Minibinder design against a Bacteroidota DUF86 domain-containing protein

The starting design was a 72-residue minibinder that laid two helices against a largely helical face of its target, a DUF86 domain-containing protein from Bacteroidota.

Target sequence: MPPKEVLKYILDIESLIKELENVISLHAGDYTKFSSNFMAVRTVERDLEIIGEAVRKLKEIDPHLKISGYKQIIGLRNMIVHAYDSIDPTTLWRILLKDIPVLKEEIKEIKK

Starting binder sequence: NNQTPEEKKKEAEEKDEALDILLSIKIDLHDAINESDDGELVEKLAAARRATQAVFSATFLRYLELQKELAQ

Co-folded model of the target and the binder:
Amino acid sequence: MPPKEVLKYILDIESLIKELENVISLHAGDYTKFSSNFMAVRTVERDLEIIGEAVRKLKEIDPHLKISGYKQIIGLRNMIVHAYDSIDPTTLWRILLKDIPVLKEEIKEIKK
Amino acid sequence: NNQTPEEKKKEAEEKDEALDILLSIKIDLHDAINESDDGELVEKLAAARRATQAVFSATFLRYLELQKELAQ
Repeated sequence: MPPKEVLKYILDIESLIKELENVISLHAGDYTKFSSNFMAVRTVERDLEIIGEAVRKLKEIDPHLKISGYKQIIGLRNMIVHAYDSIDPTTLWRILLKDIPVLKEEIKEIKK
Repeated sequence: NNQTPEEKKKEAEEKDEALDILLSIKIDLHDAINESDDGELVEKLAAARRATQAVFSATFLRYLELQKELAQ
């Protein structure tokens, strides 16, 4: 059972990943449908920004937590925060398909 | 195109690895730009970031195309 502070961030990340999975499902896992829906793109940006901040906080609390994609996830958050324009949807979709599934499994292990 | 399924799978794996590298480069360029007070350096790093983004986007779209073809 992780400390309460760690558990709070883990539960937030789980909830946001479920929302991201719903967005992917609503667009049939199709990049073209996703990238042509500006509301879906904005939702994913916001969710990935919040996830990235939570991962950054987890890393600060316990640097030994196994989060193998922390550079990609925190790096995307930093790019989103500093963007004058929307982030390129290819970057968002890559992280959704590659890094988020790994993060999902890793936070399950931390939660145990 | 006349690639075999095995050749498409190999290309997809190569693109997947390249995308990891390109993303890491995009992140590092972003950080370098935001940490620098040197305007000339920032302009050059921004140009590199735009070029890296263009390569990343093209590589990712090709990767997605290969994944669709392999799923058929």

The binder's first helix ran from the target's R94 and K98, past K71 and G75, to H82, mixing salt bridges and hydrogen bonds with nonpolar contacts. Its second helix covered the target's D88, T90, T91, W93, R94 and Y31. All structures and binding effects described here were computed, not measured. Each variant was compared with the reference, the best design up to that point.

1. With I27E, D28E and F60L, the modelled interface deteriorated sharply. The binder's I27 had rested against target K71 and G75, whereas glutamate kept only G75. Binder position 28 lost its salt bridge to K71, and the smaller L60 no longer reached target R94. Weakened contact around K71 was a plausible cause, but the replacements were not separated.

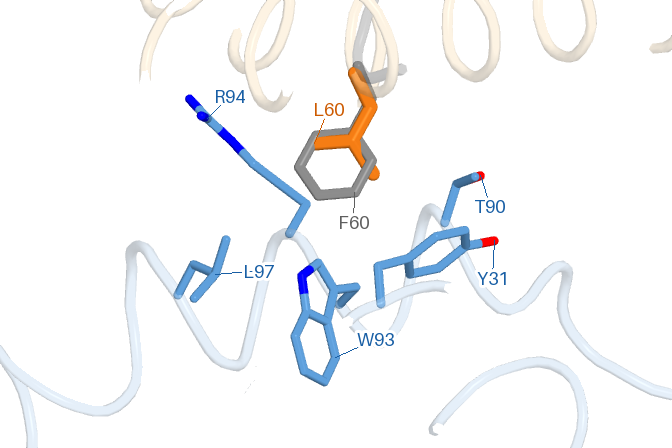
F60L near target T90, W93 and R94, with the old side chain in gray, the new one in orange and target residues in blue. Only one of the repeated predictions is pictured each time, with dashes for its possible hydrogen bonds; some don't hold up in repeat predictions, and the text doesn't count them.

2. L23Y left predicted affinity about the same. Tyrosine kept the leucine's contacts with target Q72 and I95, added M79 and T91, and hydrogen-bonded to the Q72 backbone. The loss of the salt bridge from binder D28 to target K71 may have offset these gains. The starting design remained the reference.

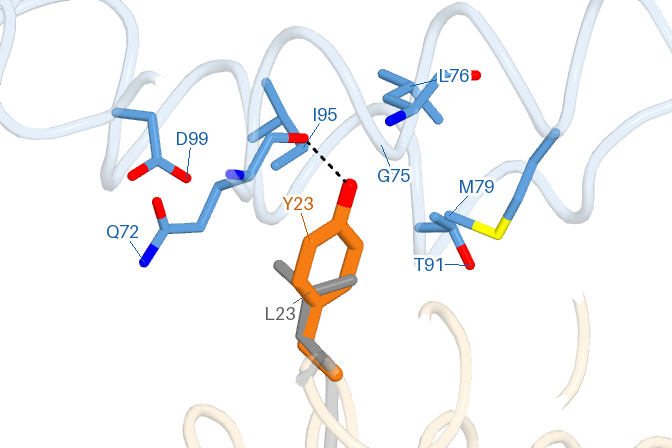
L23Y with target Q72, M79, T91 and I95.

3. The R49Q variant was predicted to bind better and became the reference. Neither arginine nor glutamine at this second-helix position held a steady contact with the target, so the contacts did not explain the gain.

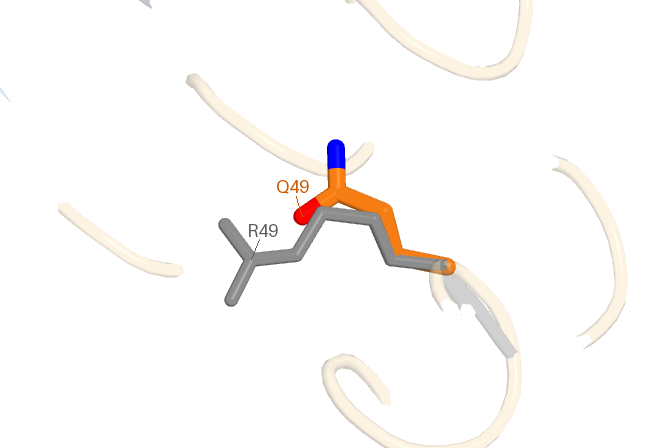
R49Q, with no target residue close enough to be drawn.

4. Adding N34Q, D37E and F60L improved the modelled interface, and all three were carried forward. The binder's Q34 lay against target H82, as asparagine had, and loop position 37 remained without a lasting contact. L60 this time preserved the phenylalanine's contacts with target T90, W93 and R94, while binder K26 settled against target T91. No single replacement could be credited, but leucine at 60 was evidently compatible with a better design.

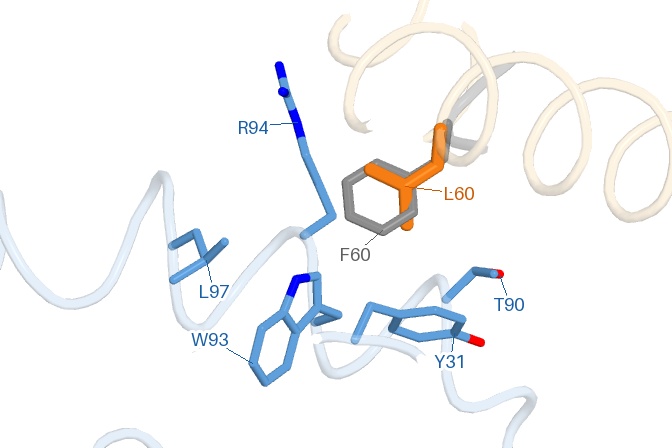
F60L with target T90, W93 and R94.

5. L19Y, K26Y and I27L together gave a design expected to be a much weaker binder. In the reference, these first-helix positions touched target R94, T91 and the K71/G75 patch, respectively. The variant could not be placed reliably on the target, so its new contacts were unknown.

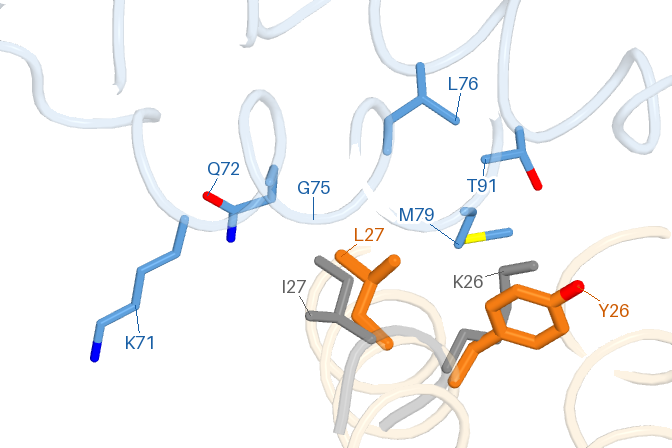
I27L and K26Y near target K71, G75, M79 and T91.

6. Q49E made no appreciable difference to predicted affinity and was not kept. The binder's glutamine had only grazed target M79, and glutamate found no stable partner. Binder K26 lost its hydrogen bond and packing with target T91, apparently at little net cost.

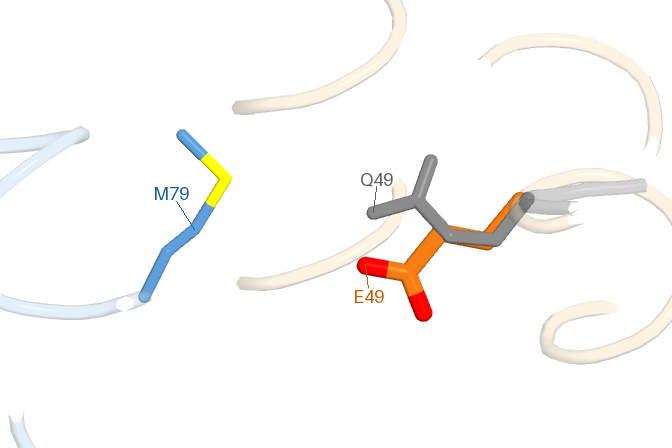
Q49E near target M79.

7. Predicted affinity decreased greatly with L19F, K26L and L60G. The binder's F19 still met target R94, but L26 could not make the lysine's hydrogen bond to T91, and glycine at 60 left no side chain to cover T90, W93 and R94. Binder D16 also lost its backbone hydrogen bond with R94, and binder D20 came near the like-charged target D99. Any of the three replacements could have contributed.

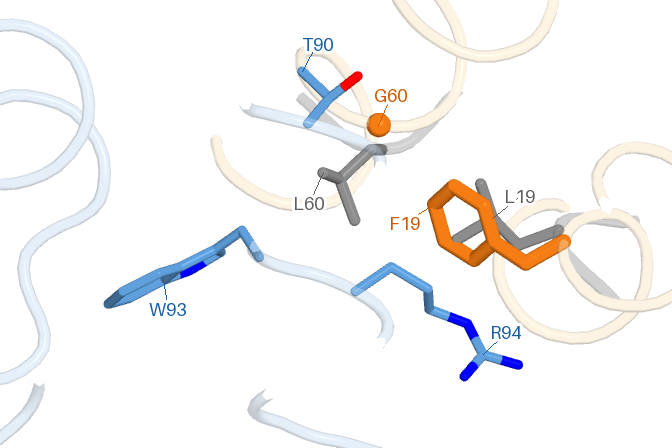
L60G and L19F with target T90, W93 and R94.

8. Q34D was predicted to bind worse. Where the binder's glutamine had leaned on target H82, the shorter, charged aspartate hardly reached it, and binder S57 lost its packing against target T90. Since the similarly short asparagine had managed to contact H82, length alone was probably not the explanation.

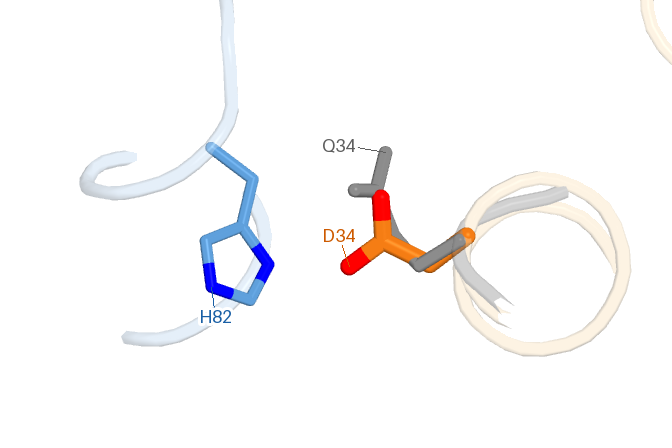
Q34D beside target H82.

9. L19Y alone caused a large deterioration of the modelled interface. Tyrosine contacted target R94 as leucine had, but the binder lost the backbone hydrogen bond between its D16 and R94, its L23 contact with target I95, and its K26 packing on target T91. The bulky ring may have disturbed the seating of the first helix.

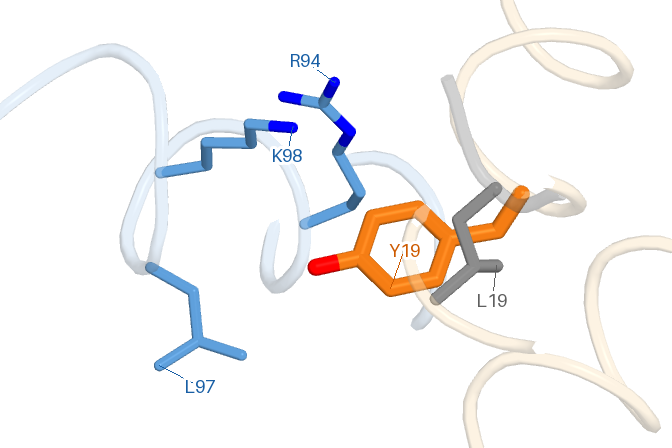
L19Y with target R94, L97 and K98.

10. The I27Q variant was expected to be a far weaker binder. Glutamine stayed against target G75 and gained a hydrogen bond to the Q72 backbone, but gave up the isoleucine's contact with K71. Binder S24 and D28 also lost their polar bonds to K71, and L23 parted from target I95. Glycine leaves a shallow hollow on a helix, and the nonpolar isoleucine probably fitted over G75 in a way that supported its neighbours.

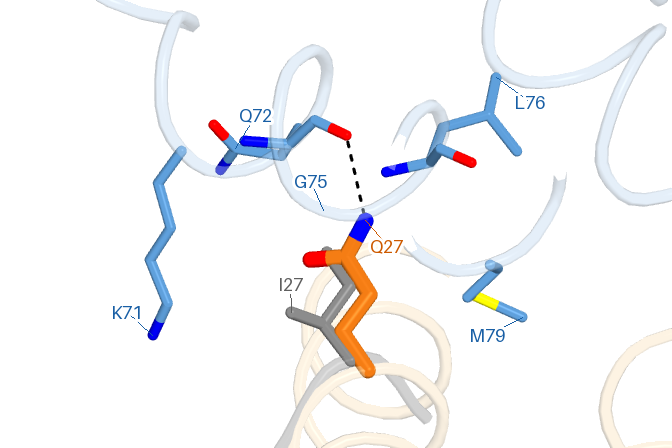
I27Q with target K71, Q72 and G75.

11. I27T also decreased predicted affinity, though less severely. Threonine is branched like isoleucine but smaller and more polar, and it only brushed target G75 and M79. Binder S24 and D28 again let go of target K71, suggesting that branching without enough nonpolar bulk was insufficient.

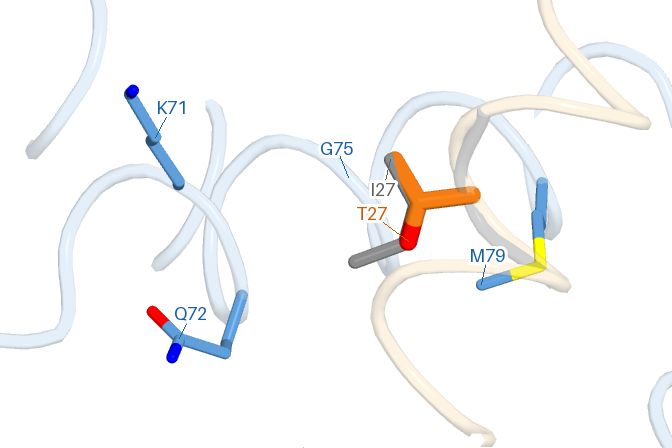
I27T near target K71, G75 and M79.

12. With H30N, Q34H and Q49F, the design was predicted to bind about as well as the reference, which stayed in place. The binder's N30 kept target M79 but lost the histidine's contacts with N78 and H82. Its H34 both touched and hydrogen-bonded to H82, and F49 made fuller contact with M79 than glutamine had. These gains and losses may have cancelled.

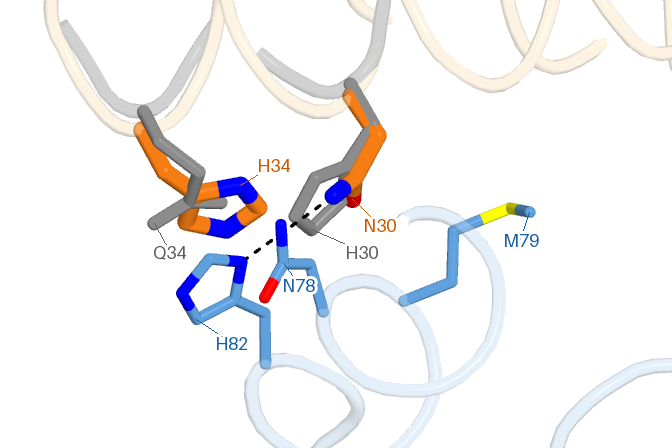
H30N and Q34H with target N78, M79 and H82.

13. The modelled interface deteriorated markedly with L19I, Q34E and Q53M. The binder's I19 and E34 retained contact with target R94 and H82, respectively. M53 still lay against target D88 but lacked the glutamine's hydrogen bonds to D88, T90 and T91, and binder L60 lost touch with target W93. The lost hydrogen bonds were the most visible cost, though this variant could not apportion the effect.

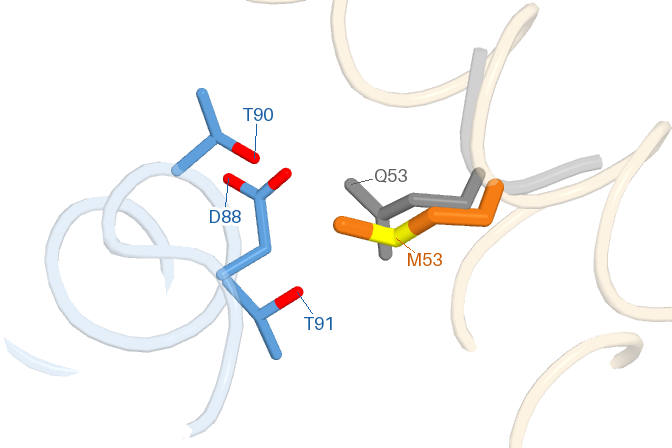
Q53M with target D88, T90 and T91.

14. On its own, L19F was predicted to bind much worse. Phenylalanine remained against target R94, yet binder D16 lost both its salt bridge and its backbone hydrogen bond with that arginine, and binder L23 lost target I95. The resemblance to L19Y pointed to the aromatic ring, rather than tyrosine's hydroxyl, as the difficulty.

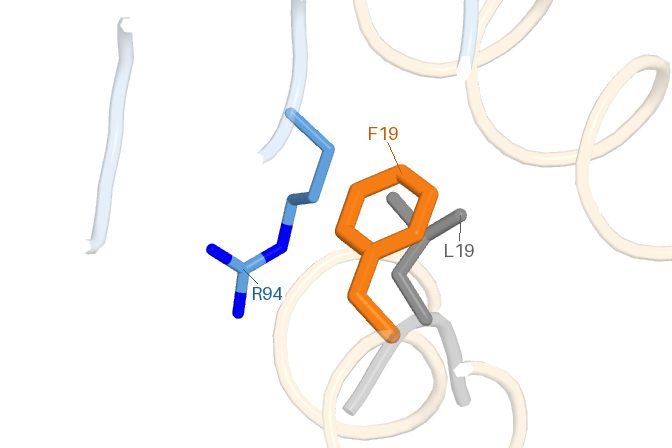
L19F beside target R94.

15. Predicted affinity decreased with L19I alone, by less than with either aromatic residue. Contact with target R94 persisted, but binder L23 lost target I95, K26 no longer lay against target T91, and Q53 lost its hydrogen bond to target T90. Isoleucine matches leucine in size but branches closer to the backbone, so shape as well as volume appeared to matter.

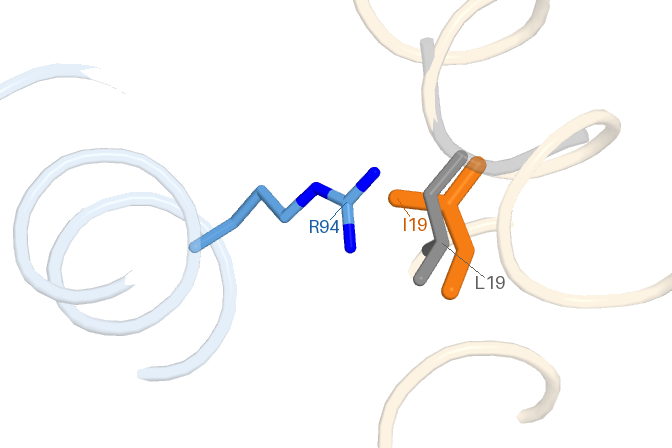
L19I beside target R94.

16. Q53M by itself gave a design expected to be a weaker binder. Methionine kept contact with target D88 but could not replace the amide's hydrogen bonds to D88, T90 and T91, and binder K26 lost its packing against T91. This polar patch seemed to need a hydrogen-bonding partner. Like L19I, the replacement did less harm alone than the combination in variant 13.

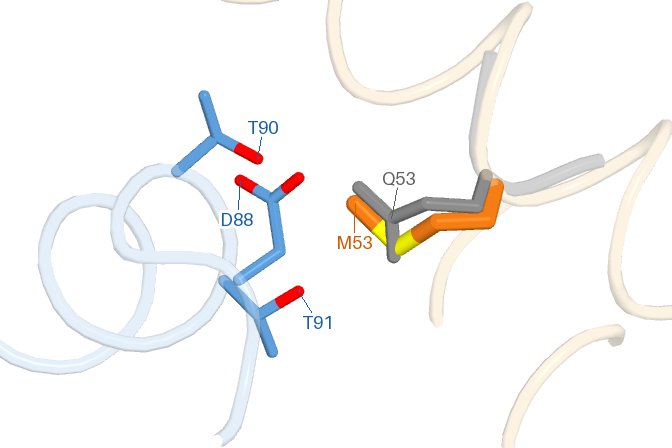
Q53M with target D88, T90 and T91.

The best design overall was variant 4, which carried N34Q, D37E, R49Q and F60L. It had a confidently modelled interface and was predicted to bind better than the starting design.

Final binder sequence: NNQTPEEKKKEAEEKDEALDILLSIKIDLHDAIQESEDGELVEKLAAAQRATQAVFSATLLRYLELQKELAQ

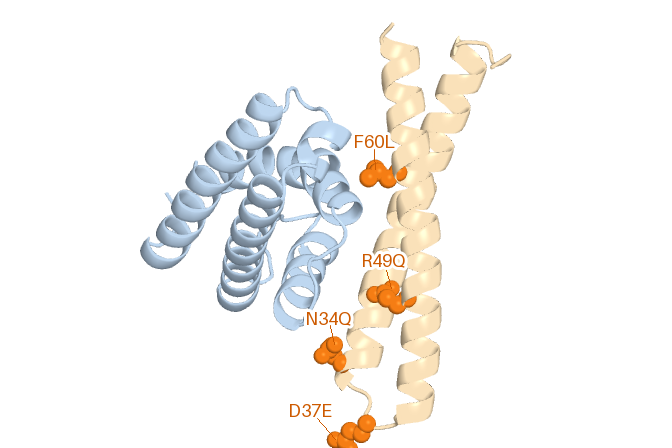
The final complex, with the target in pale blue, the binder in pale orange and side chains that differ from the start as orange spheres.

Against this target, the predictions favored leucine at binder position 19, against target R94, and isoleucine at 27, over target K71 and G75. Aromatic residues or isoleucine at 19, and glutamine or threonine at 27, were disfavored, probably because they unsettled neighbouring contacts. Those neighbours included the binder's acidic D16 and D20, paired with R94, and its S24 and D28, bonded to K71. On the second helix, the predictions favored hydrogen-bonding glutamine over methionine at 53, facing target D88, T90 and T91. The best design covered target T90, W93, R94 and Y31 with nonpolar side chains at 56, 60, 61 and 64, although these were never tested singly. Beside target H82, glutamine at 34 was preferred to aspartate. Position 23 tolerated tyrosine, and 49 did better with glutamine than arginine while also tolerating glutamate. Overall, the predictions favored preserving the fit around target R94 and K71 over adding new contacts at its expense.